The starting design was a nanobody modelled against a PTS EIIA type-1 domain-containing protein from Enterococcus columbae, with its CDRs and part of its framework lying across the target's strands and neighboring loops. All structures and binding effects described here came from computational prediction, not from laboratory measurement.

Target: MGKGIAVKPTAGVVYAPFDGKVTALLPSKHAIDLTNNQGVGLLIHIGKDTVELNGNHFEAYVSLNQLVKKGDKLLSFDIDQLVSEGYTVTTPIIITNTAEYSAVTFEDGNIKIEV

Starting nanobody: EVQLVESGGGLVQAGGSLRLSCAASGSISDILLLRWYRQAPGKQRELVASISNQGYTFYVDSVKGRFTISRDNAENTLYLQMNSLKPEDTAVYYCWDFKDGKSFKIYWGQGTQVTVSS

Structure prediction before any mutation:
Amino acid sequence: MGKGIAVKPTAGVVYAPFDGKVTALLPSKHAIDLTNNQGVGLLIHIGKDTVELNGNHFEAYVSLNQLVKKGDKLLSFDIDQLVSEGYTVTTPIIITNTAEYSAVTFEDGNIKIEV
Amino acid sequence: EVQLVESGGGLVQAGGSLRLSCAASGSISDILLLRWYRQAPGKQRELVASISNQGYTFYVDSVKGRFTISRDNAENTLYLQMNSLKPEDTAVYYCWDFKDGKSFKIYWGQGTQVTVSS
């Protein structure tokens, strides 16, 4: 536990995988961090460079510091619109409760995870 | 590239206090989530506390009421005030940040030792 993955989403909705608190929500709504009461953190970052969209094509259904239950809708995003504008939708999902990762970067269409 | 350097660790008697600092080499005003972790000998590194760019804090149960996380964006520094220290708090303490931008990056400090004697 403490590993990350990258997924290519087929639906544009992110749901809470556990009960927790929204510990980060970026202003452009393309990334969220969720932490449970045991200190397990999960950082979800939708796509590469999507901060440049300034929230266009993203919706948030939760607020920073909000308590959520497993299955609650967190974010939505328009996959087709992102792709049509030249953005990748590959989404790193990082478990942040351990020191197993020092960086997650996008390089030439790939996600590099440094340990 | 951001460098994180922790300081303020040391040896302290149980019931005492320490204030840890984490100095960043660049601005922390863009950093959306800052955290302290700790690692006791033979244990996994565990979350202690976090603070968002809007000042919302989170603490694990074992430190609630005793530890206070804060950030000073003008000084580019993260703090952890540790009061009522217990031997169980003995660990290396690490600061951690998450920065979003062109690169999605997580940075760790090198750690500072805290030893609490009974």

Numbering runs sequentially along each chain, without an antibody scheme. In CDR1, the binder's Arg35 formed a salt bridge with target Asp33. CDR2 lay near target Thr23 and Leu64, while CDR3 covered target Leu26, Leu43 and His45. The binder's framework residues Tyr37, Arg45 and Trp108 met the target loop around Thr96 to Ala99.

Round 1 introduced Asp30Lys/Ile31Glu/Phe58Leu/Phe104Pro. Asp30 and Ile31 had no lasting contacts, Phe58 rested on target Lys21, Thr23 and Thr35, and Phe104 on target Leu43, His45, Ile94 and Val104. The set was predicted to be helpful and became the incumbent. Leu58 kept the same partners, Pro104 met target His45, Pro92 and Ile94, and Lys30 and Glu31 stayed unengaged. The binder's Leu33 also reached target Thr23, and its Asp61 hydrogen-bonded to target Asn37 and Gln38. Smaller side chains may have let the surfaces settle together, though no edit could be credited alone.

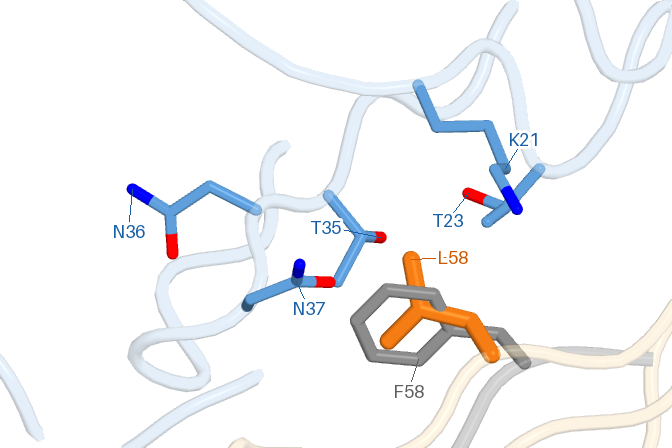
Phe58Leu beside target Lys21, Thr23 and Thr35, with the old side chain gray, the new one orange and target residues blue. Here and below, any dashes link polar atoms that lie close in one sampled model; the text goes by what most predictions agree on, which may be fewer bonds.

Round 2 tried Leu33Ala/Tyr56Phe. Leu33 sat against target Thr23, Ala24 and Asp33, and Tyr56 against target Leu64 and Asn65. The pair was computed to be unfavorable. Phe56 retained its partners, but Ala33 only grazed target Thr23 and Ala24, so lost hydrophobic bulk at position 33 was the likelier cause.

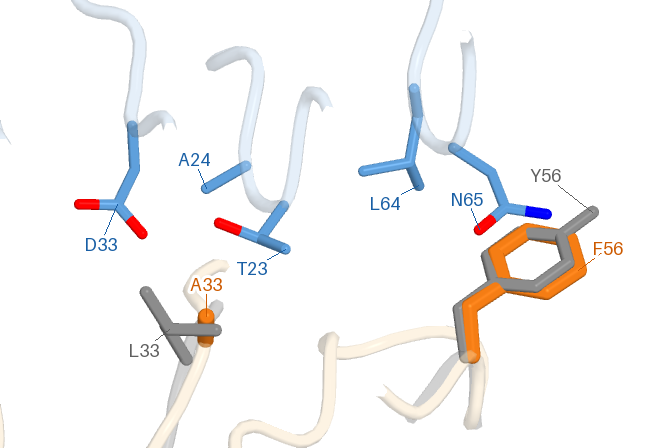
Leu33Ala/Tyr56Phe with target Thr23, Ala24, Asp33, Leu64 and Asn65.

Round 3 combined Leu33Phe/Arg35Ser/Tyr59Ser/Ile106His. Besides Leu33's packing, this involved Arg35's salt bridge and its hydrogen bonds to target Thr35 and Thr96, Tyr59's faint contact with target Asn37, and Ile106's contact with target Met1. A large predicted loss followed, with no reliable placement of the binder. Serine is too short and uncharged to replace arginine opposite target Asp33, which made that edit a plausible suspect.

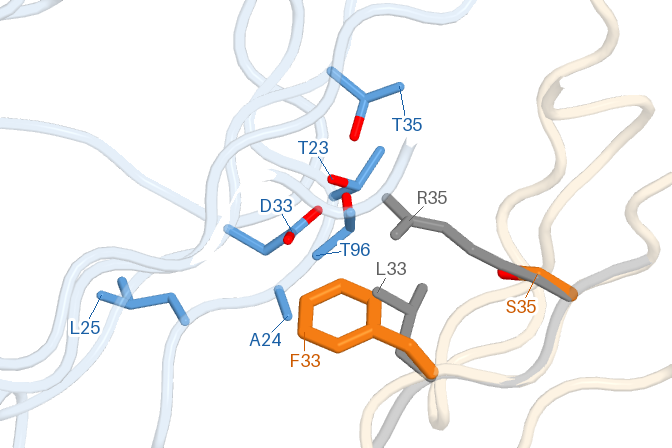
Leu33Phe/Arg35Ser laid onto the earlier pose, near target Ala24, Asp33, Thr35 and Thr96.

In round 4, Arg35Ala/Leu58Ala shortened the salt-bridging arginine and the leucine lying on target Lys21, Thr23 and Thr35. This was expected to hurt badly, and the binding pose was again uncertain. Charge pairing and hydrophobic cover had been removed together, so their shares could not be separated.

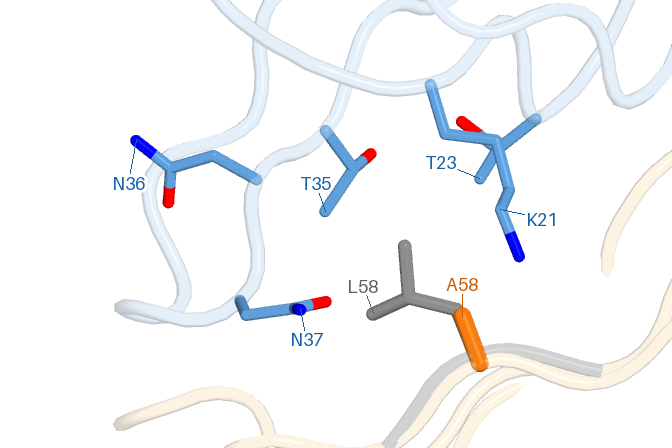
Leu58Ala laid onto the earlier pose, near target Lys21, Thr23 and Thr35.

Round 5 tested Ser52Asn/Leu58Ile/Asp100Glu/Lys102Tyr. Ser52 touched target Leu64, Leu58 its patch around target Thr23, Asp100 target Leu26, and Lys102 target Asp49. The combination was predicted to be harmful. Asn52 hydrogen-bonded to target Asn65 and the Thr23 backbone, and the other replacements kept their partners. However, the binder's Leu33 lost target Ala24 and its Tyr56 lost target Leu64, suggesting that the new polar bonds did not repay the disturbed packing.

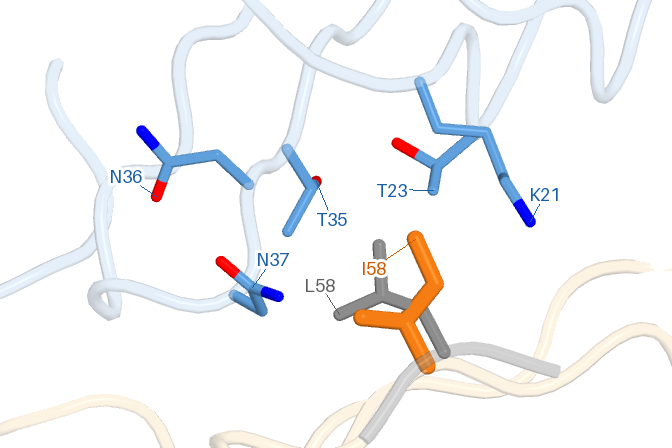
Leu58Ile with target Lys21, Thr23 and Thr35.

Round 6 made the single edit Gln54Pro, at a CDR2 residue resting on target Leu64. It was predicted to be harmless but no advance, and the incumbent stayed. Proline kept that contact, and the backbone of the binder's Thr57 gained a hydrogen bond to target Lys21. The glutamine amide appeared dispensable.

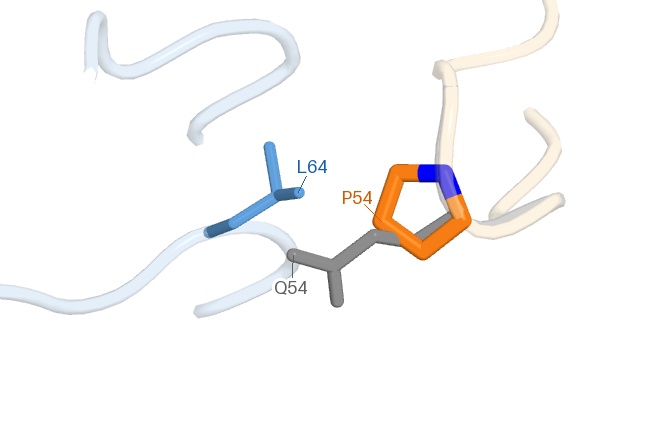
Gln54Pro beside target Leu64.

Round 7 brought Leu58Asp/Trp96Leu/Lys102Glu/Ser103Arg. Leu58 covered the target's Thr23 patch, Trp96 lay on target Thr96, Lys102 touched target Asp49, and Ser103 had no regular partner. The computed effect was about neutral, and the edits were not kept. The binder adopted a different pose, with Asp58 against target Leu26 and Pro27 and hydrogen-bonded to Ser28. Leu96 was unengaged, while Glu102 and Arg103 brushed the target around Ile5. The tie therefore said little about tolerance for these edits in the incumbent's pose.

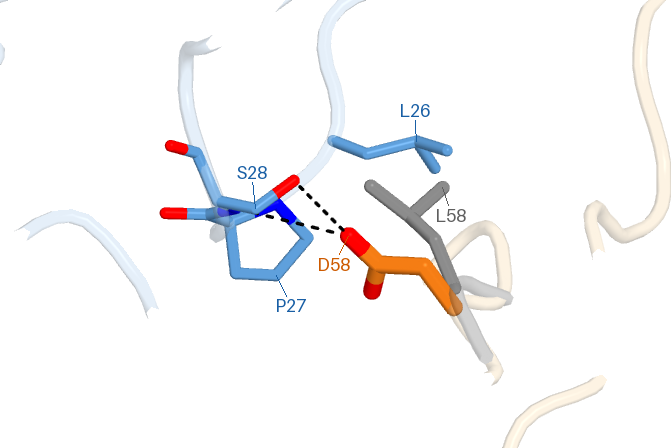
Leu58Asp with target Leu26, Pro27 and Ser28, the old binder laid onto the new pose.

Round 8 applied Asn53Ser/Lys102Asp/Pro104Asn/Ile106Met. Asn53 skimmed target Leu64, Lys102 met target Asp49, Pro104 lay on target His45, Pro92 and Ile94, and Ile106 on target Met1. The result was a predicted loss, without a dependable pose. Placing an acid near target Asp49, or giving up proline's rigid nonpolar ring, might have contributed.

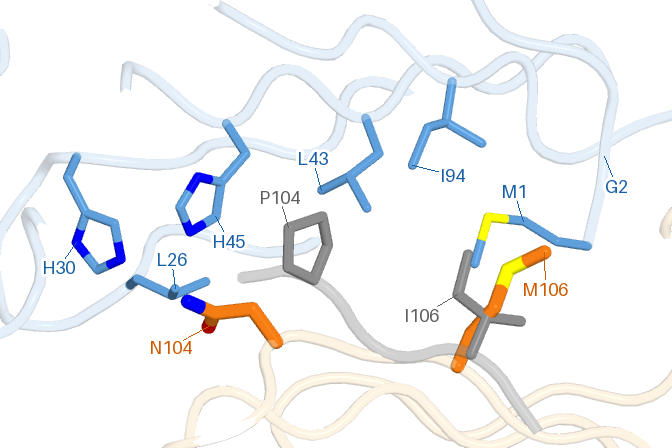
Ile106Met/Pro104Asn laid onto the earlier pose, near target Met1, His45 and Ile94.

Round 9 paired Leu58Gln/Ser103Leu, changing the leucine on the target's Thr23 patch and a serine without stable contacts. They were computed to be unfavorable. In a different pose, Gln58 touched target Ala24 and hydrogen-bonded to the Leu25 backbone, while Leu103 found no partner. As with aspartate, a polar residue at position 58 accompanied relocation, hinting that nonpolar packing there helped hold the incumbent's arrangement.

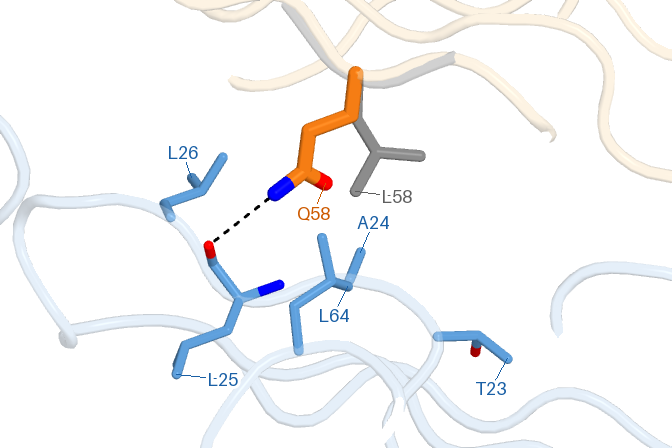
Leu58Gln with target Thr23, Ala24 and Leu25, the old binder laid onto the new pose.

Round 10 examined Leu33Lys/Asn53Val/Asp100Leu/Ile106Leu. Leu33 contacted target Thr23, Ala24 and Asp33, Asn53 lightly touched target Leu64, Asp100 met target Leu26, and Ile106 target Met1. The set was predicted to be strongly harmful, and no trustworthy pose emerged. Burying lysine's charge at position 33 could have been costly despite the nearby target Asp33, although the other edits clouded that reading.

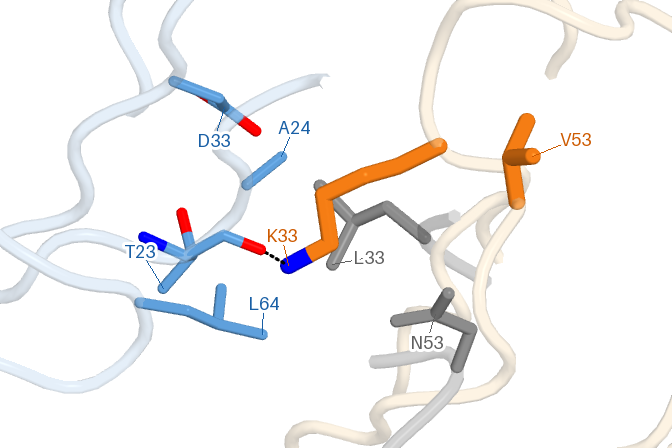
Leu33Lys/Asn53Val with target Thr23, Ala24, Asp33 and Leu64.

Round 11 changed only Leu58Pro, again at the contact with target Lys21, Thr23 and Thr35. It was expected to hurt, and left the binder's placement unresolved. Proline has less reach than leucine and lacks a backbone NH, so it may have disturbed both the packing and the strand leaving CDR2.

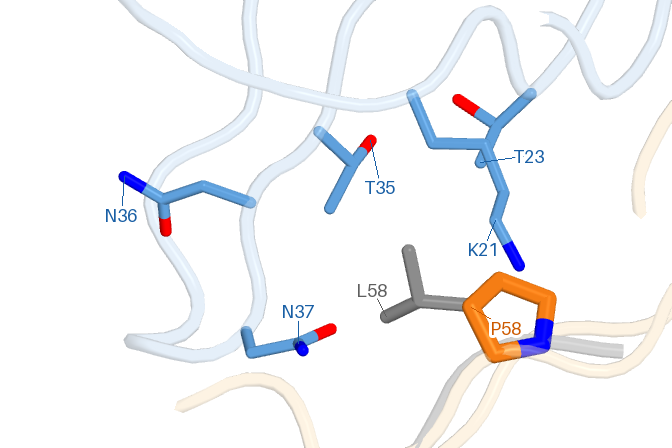
Leu58Pro laid onto the earlier pose, near target Lys21, Thr23 and Thr35.

Round 12 tried Ser52Val, at the serine touching target Leu64. A predicted gain made this the new incumbent. The pose shifted, bringing Val52 onto target Pro27. The binder's Arg35 traded its hydrogen bond to target Thr35 for one to the Thr23 backbone, and its Leu33 left target Thr23 and Asp33. Framework Gln44 and Arg45 gained hydrogen bonds to target Gln38 and Asn97, respectively. A small hydrophobic side chain probably suited the nonpolar proline ring and favored the adjusted fit.

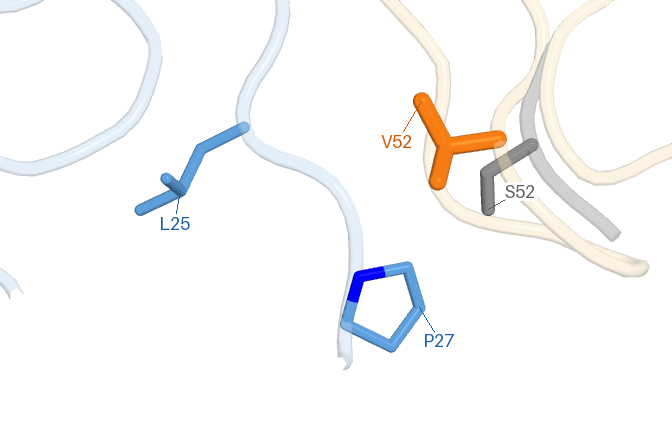
Ser52Val with target Leu25 and Pro27, the old binder laid onto the new pose.

Round 13 introduced Leu33Phe/Gly55Leu. Leu33 now lay on target Ala24 and Leu26, and Gly55 had no persistent contact. The pair was computed to be highly favorable and was carried forward. Phe33 kept both partners and extended to target Leu43, while Leu55 remained unengaged. The binder's Lys30, inherited from round 1, now touched target Val51 and hydrogen-bonded to Asn54, and its Glu31 met target Pro27. Fuller coverage of the hydrophobic patch was the likely explanation, though an indirect contribution from Leu55 remained possible. Phe33 had also appeared in round 3, but in an earlier design and without Arg35.

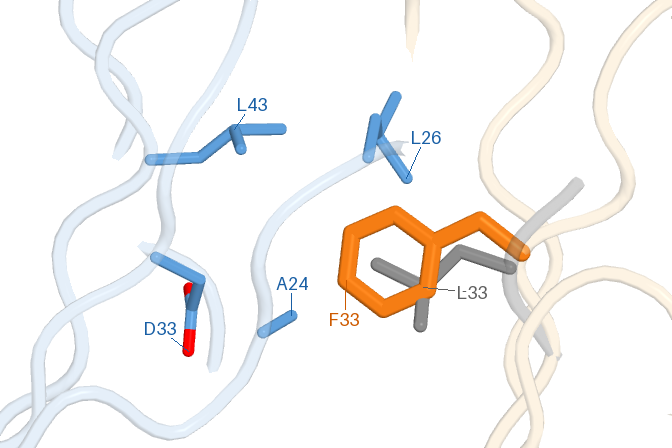
Leu33Phe with target Ala24, Leu26, Asp33 and Leu43.

Round 14 tested Trp96Ser. The tryptophan lay against target Thr96 and hydrogen-bonded to its backbone. Replacing it was predicted to be very harmful. Ser96 held no contact, and although the binder's Trp108 picked up target Thr96, its Lys30 and Glu31 lost their hold on target Val51, Asn54 and Pro27. In this pose, the large indole seemed to support the fit well beyond its own neighborhood.

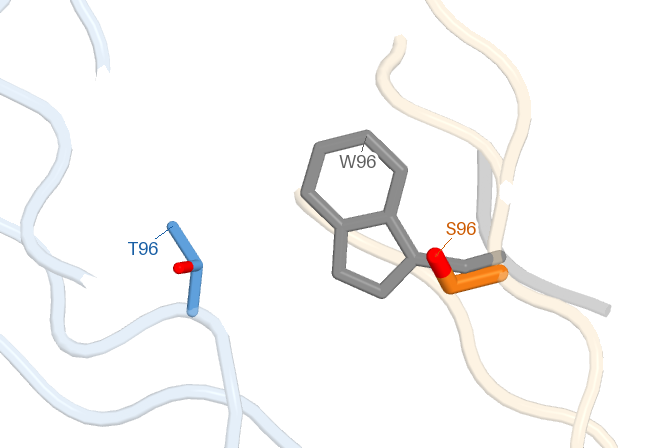
Trp96Ser beside target Thr96.

Round 15 made Phe33Leu/Ser50Thr. Phe33 covered target Ala24, Leu26 and Leu43, while Ser50 just reached target Thr23. The predicted loss was large. Leu33 no longer reached target Leu43, Thr50 remained marginal, and the same Lys30 and Glu31 contacts disappeared. The binder's Tyr56 gained contacts with target Leu25 and Leu64, evidently without compensating. With Leu55 still present, this strengthened the case for Phe33, though Thr50 prevented a clean test.

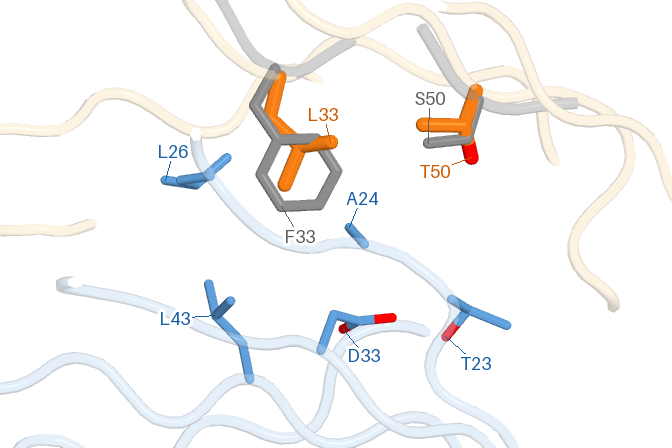
Phe33Leu/Ser50Thr with target Thr23, Ala24, Leu26 and Leu43.

Round 16 combined Phe33Met/Arg35Lys/Tyr56Met/Ile106Leu. Phe33 filled its hydrophobic patch, Arg35 bound target Asp33 and the Thr23 backbone, Tyr56 grazed target Pro27 and Leu64, and Ile106 rested on target Ile94 and Thr96. These edits were expected to hurt severely, and the binder could not be placed with confidence. Lysine preserves charge but not arginine's hydrogen-bonding geometry, and methionine lacks a flat ring, so either could have mattered.

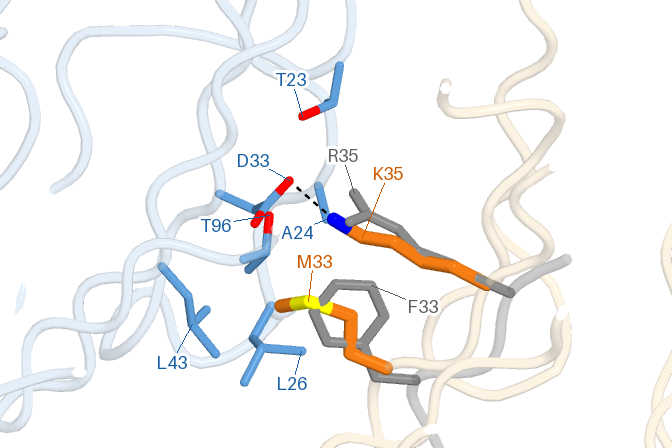
Phe33Met/Arg35Lys near target Thr23, Ala24, Leu26, Asp33 and Leu43.

Round 17 tried Gly101Asn, where glycine made a backbone-to-backbone hydrogen bond with target Asp49. It was computed to be strongly unfavorable. Asn101 only skimmed that residue, and the Lys30 and Glu31 contacts were lost again, although the binder's Pro104 gained target Pro92. Glycine's flexibility and lack of a side chain probably allowed CDR3 to approach closely enough for backbone pairing.

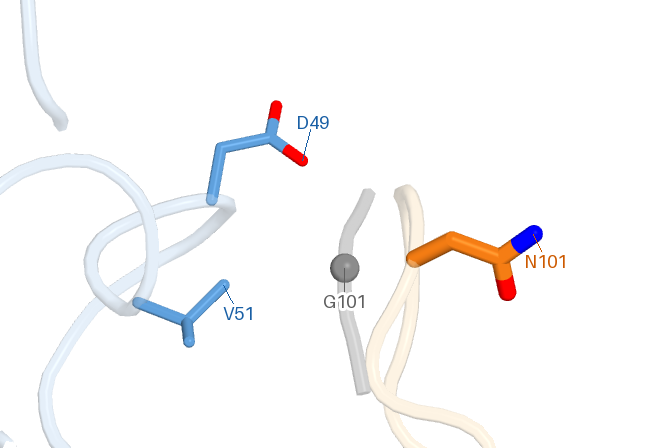
Gly101Asn with target Asp49 and Val51.

The best design was the incumbent from round 13, carrying Asp30Lys/Ile31Glu/Leu33Phe/Ser52Val/Gly55Leu/Phe58Leu/Phe104Pro. It had a confidently modelled interface and a large predicted gain over the start.

Final nanobody: EVQLVESGGGLVQAGGSLRLSCAASGSISKELFLRWYRQAPGKQRELVASIVNQLYTLYVDSVKGRFTISRDNAENTLYLQMNSLKPEDTAVYYCWDFKDGKSPKIYWGQGTQVTVSS

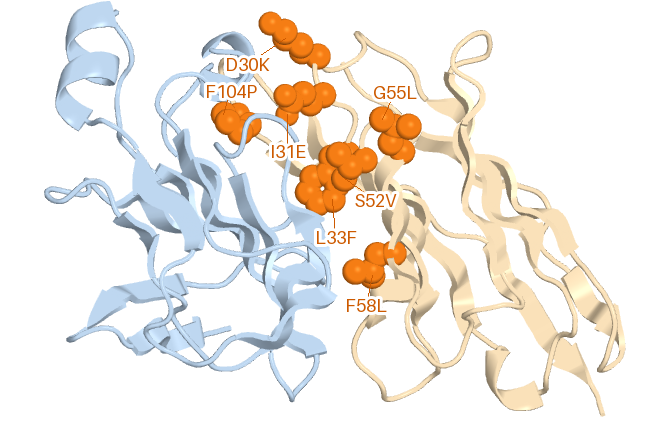
The whole final complex, with the target pale blue, the binder pale orange and side chains that differ from the start as orange spheres.

For this target, the predictions favored hydrophobic cover with well-placed polar anchors. They favored an aromatic Phe33 over target Ala24, Leu26 and Leu43, a small nonpolar Val52 against target Leu26 and Pro27, and Leu58 against target Thr23 and Leu64. Arg35 paired with target Asp33, and every variant replacing it fared far worse, though always alongside other edits. Single edits gave the clearest support for keeping bulky Trp96 at target Thr96 and Gly101 at the target's Asp49 backbone.

Around that core, the binder's Lys30 formed a salt bridge with target Glu52, its Glu31 hydrogen-bonded to target Ser28, and its Asp100 to target His30 and His45, although none was tested alone. The predictions argued against shrinking or charging position 33, putting proline at 58, stripping the ring from 96 in this pose, or adding a side chain at 101.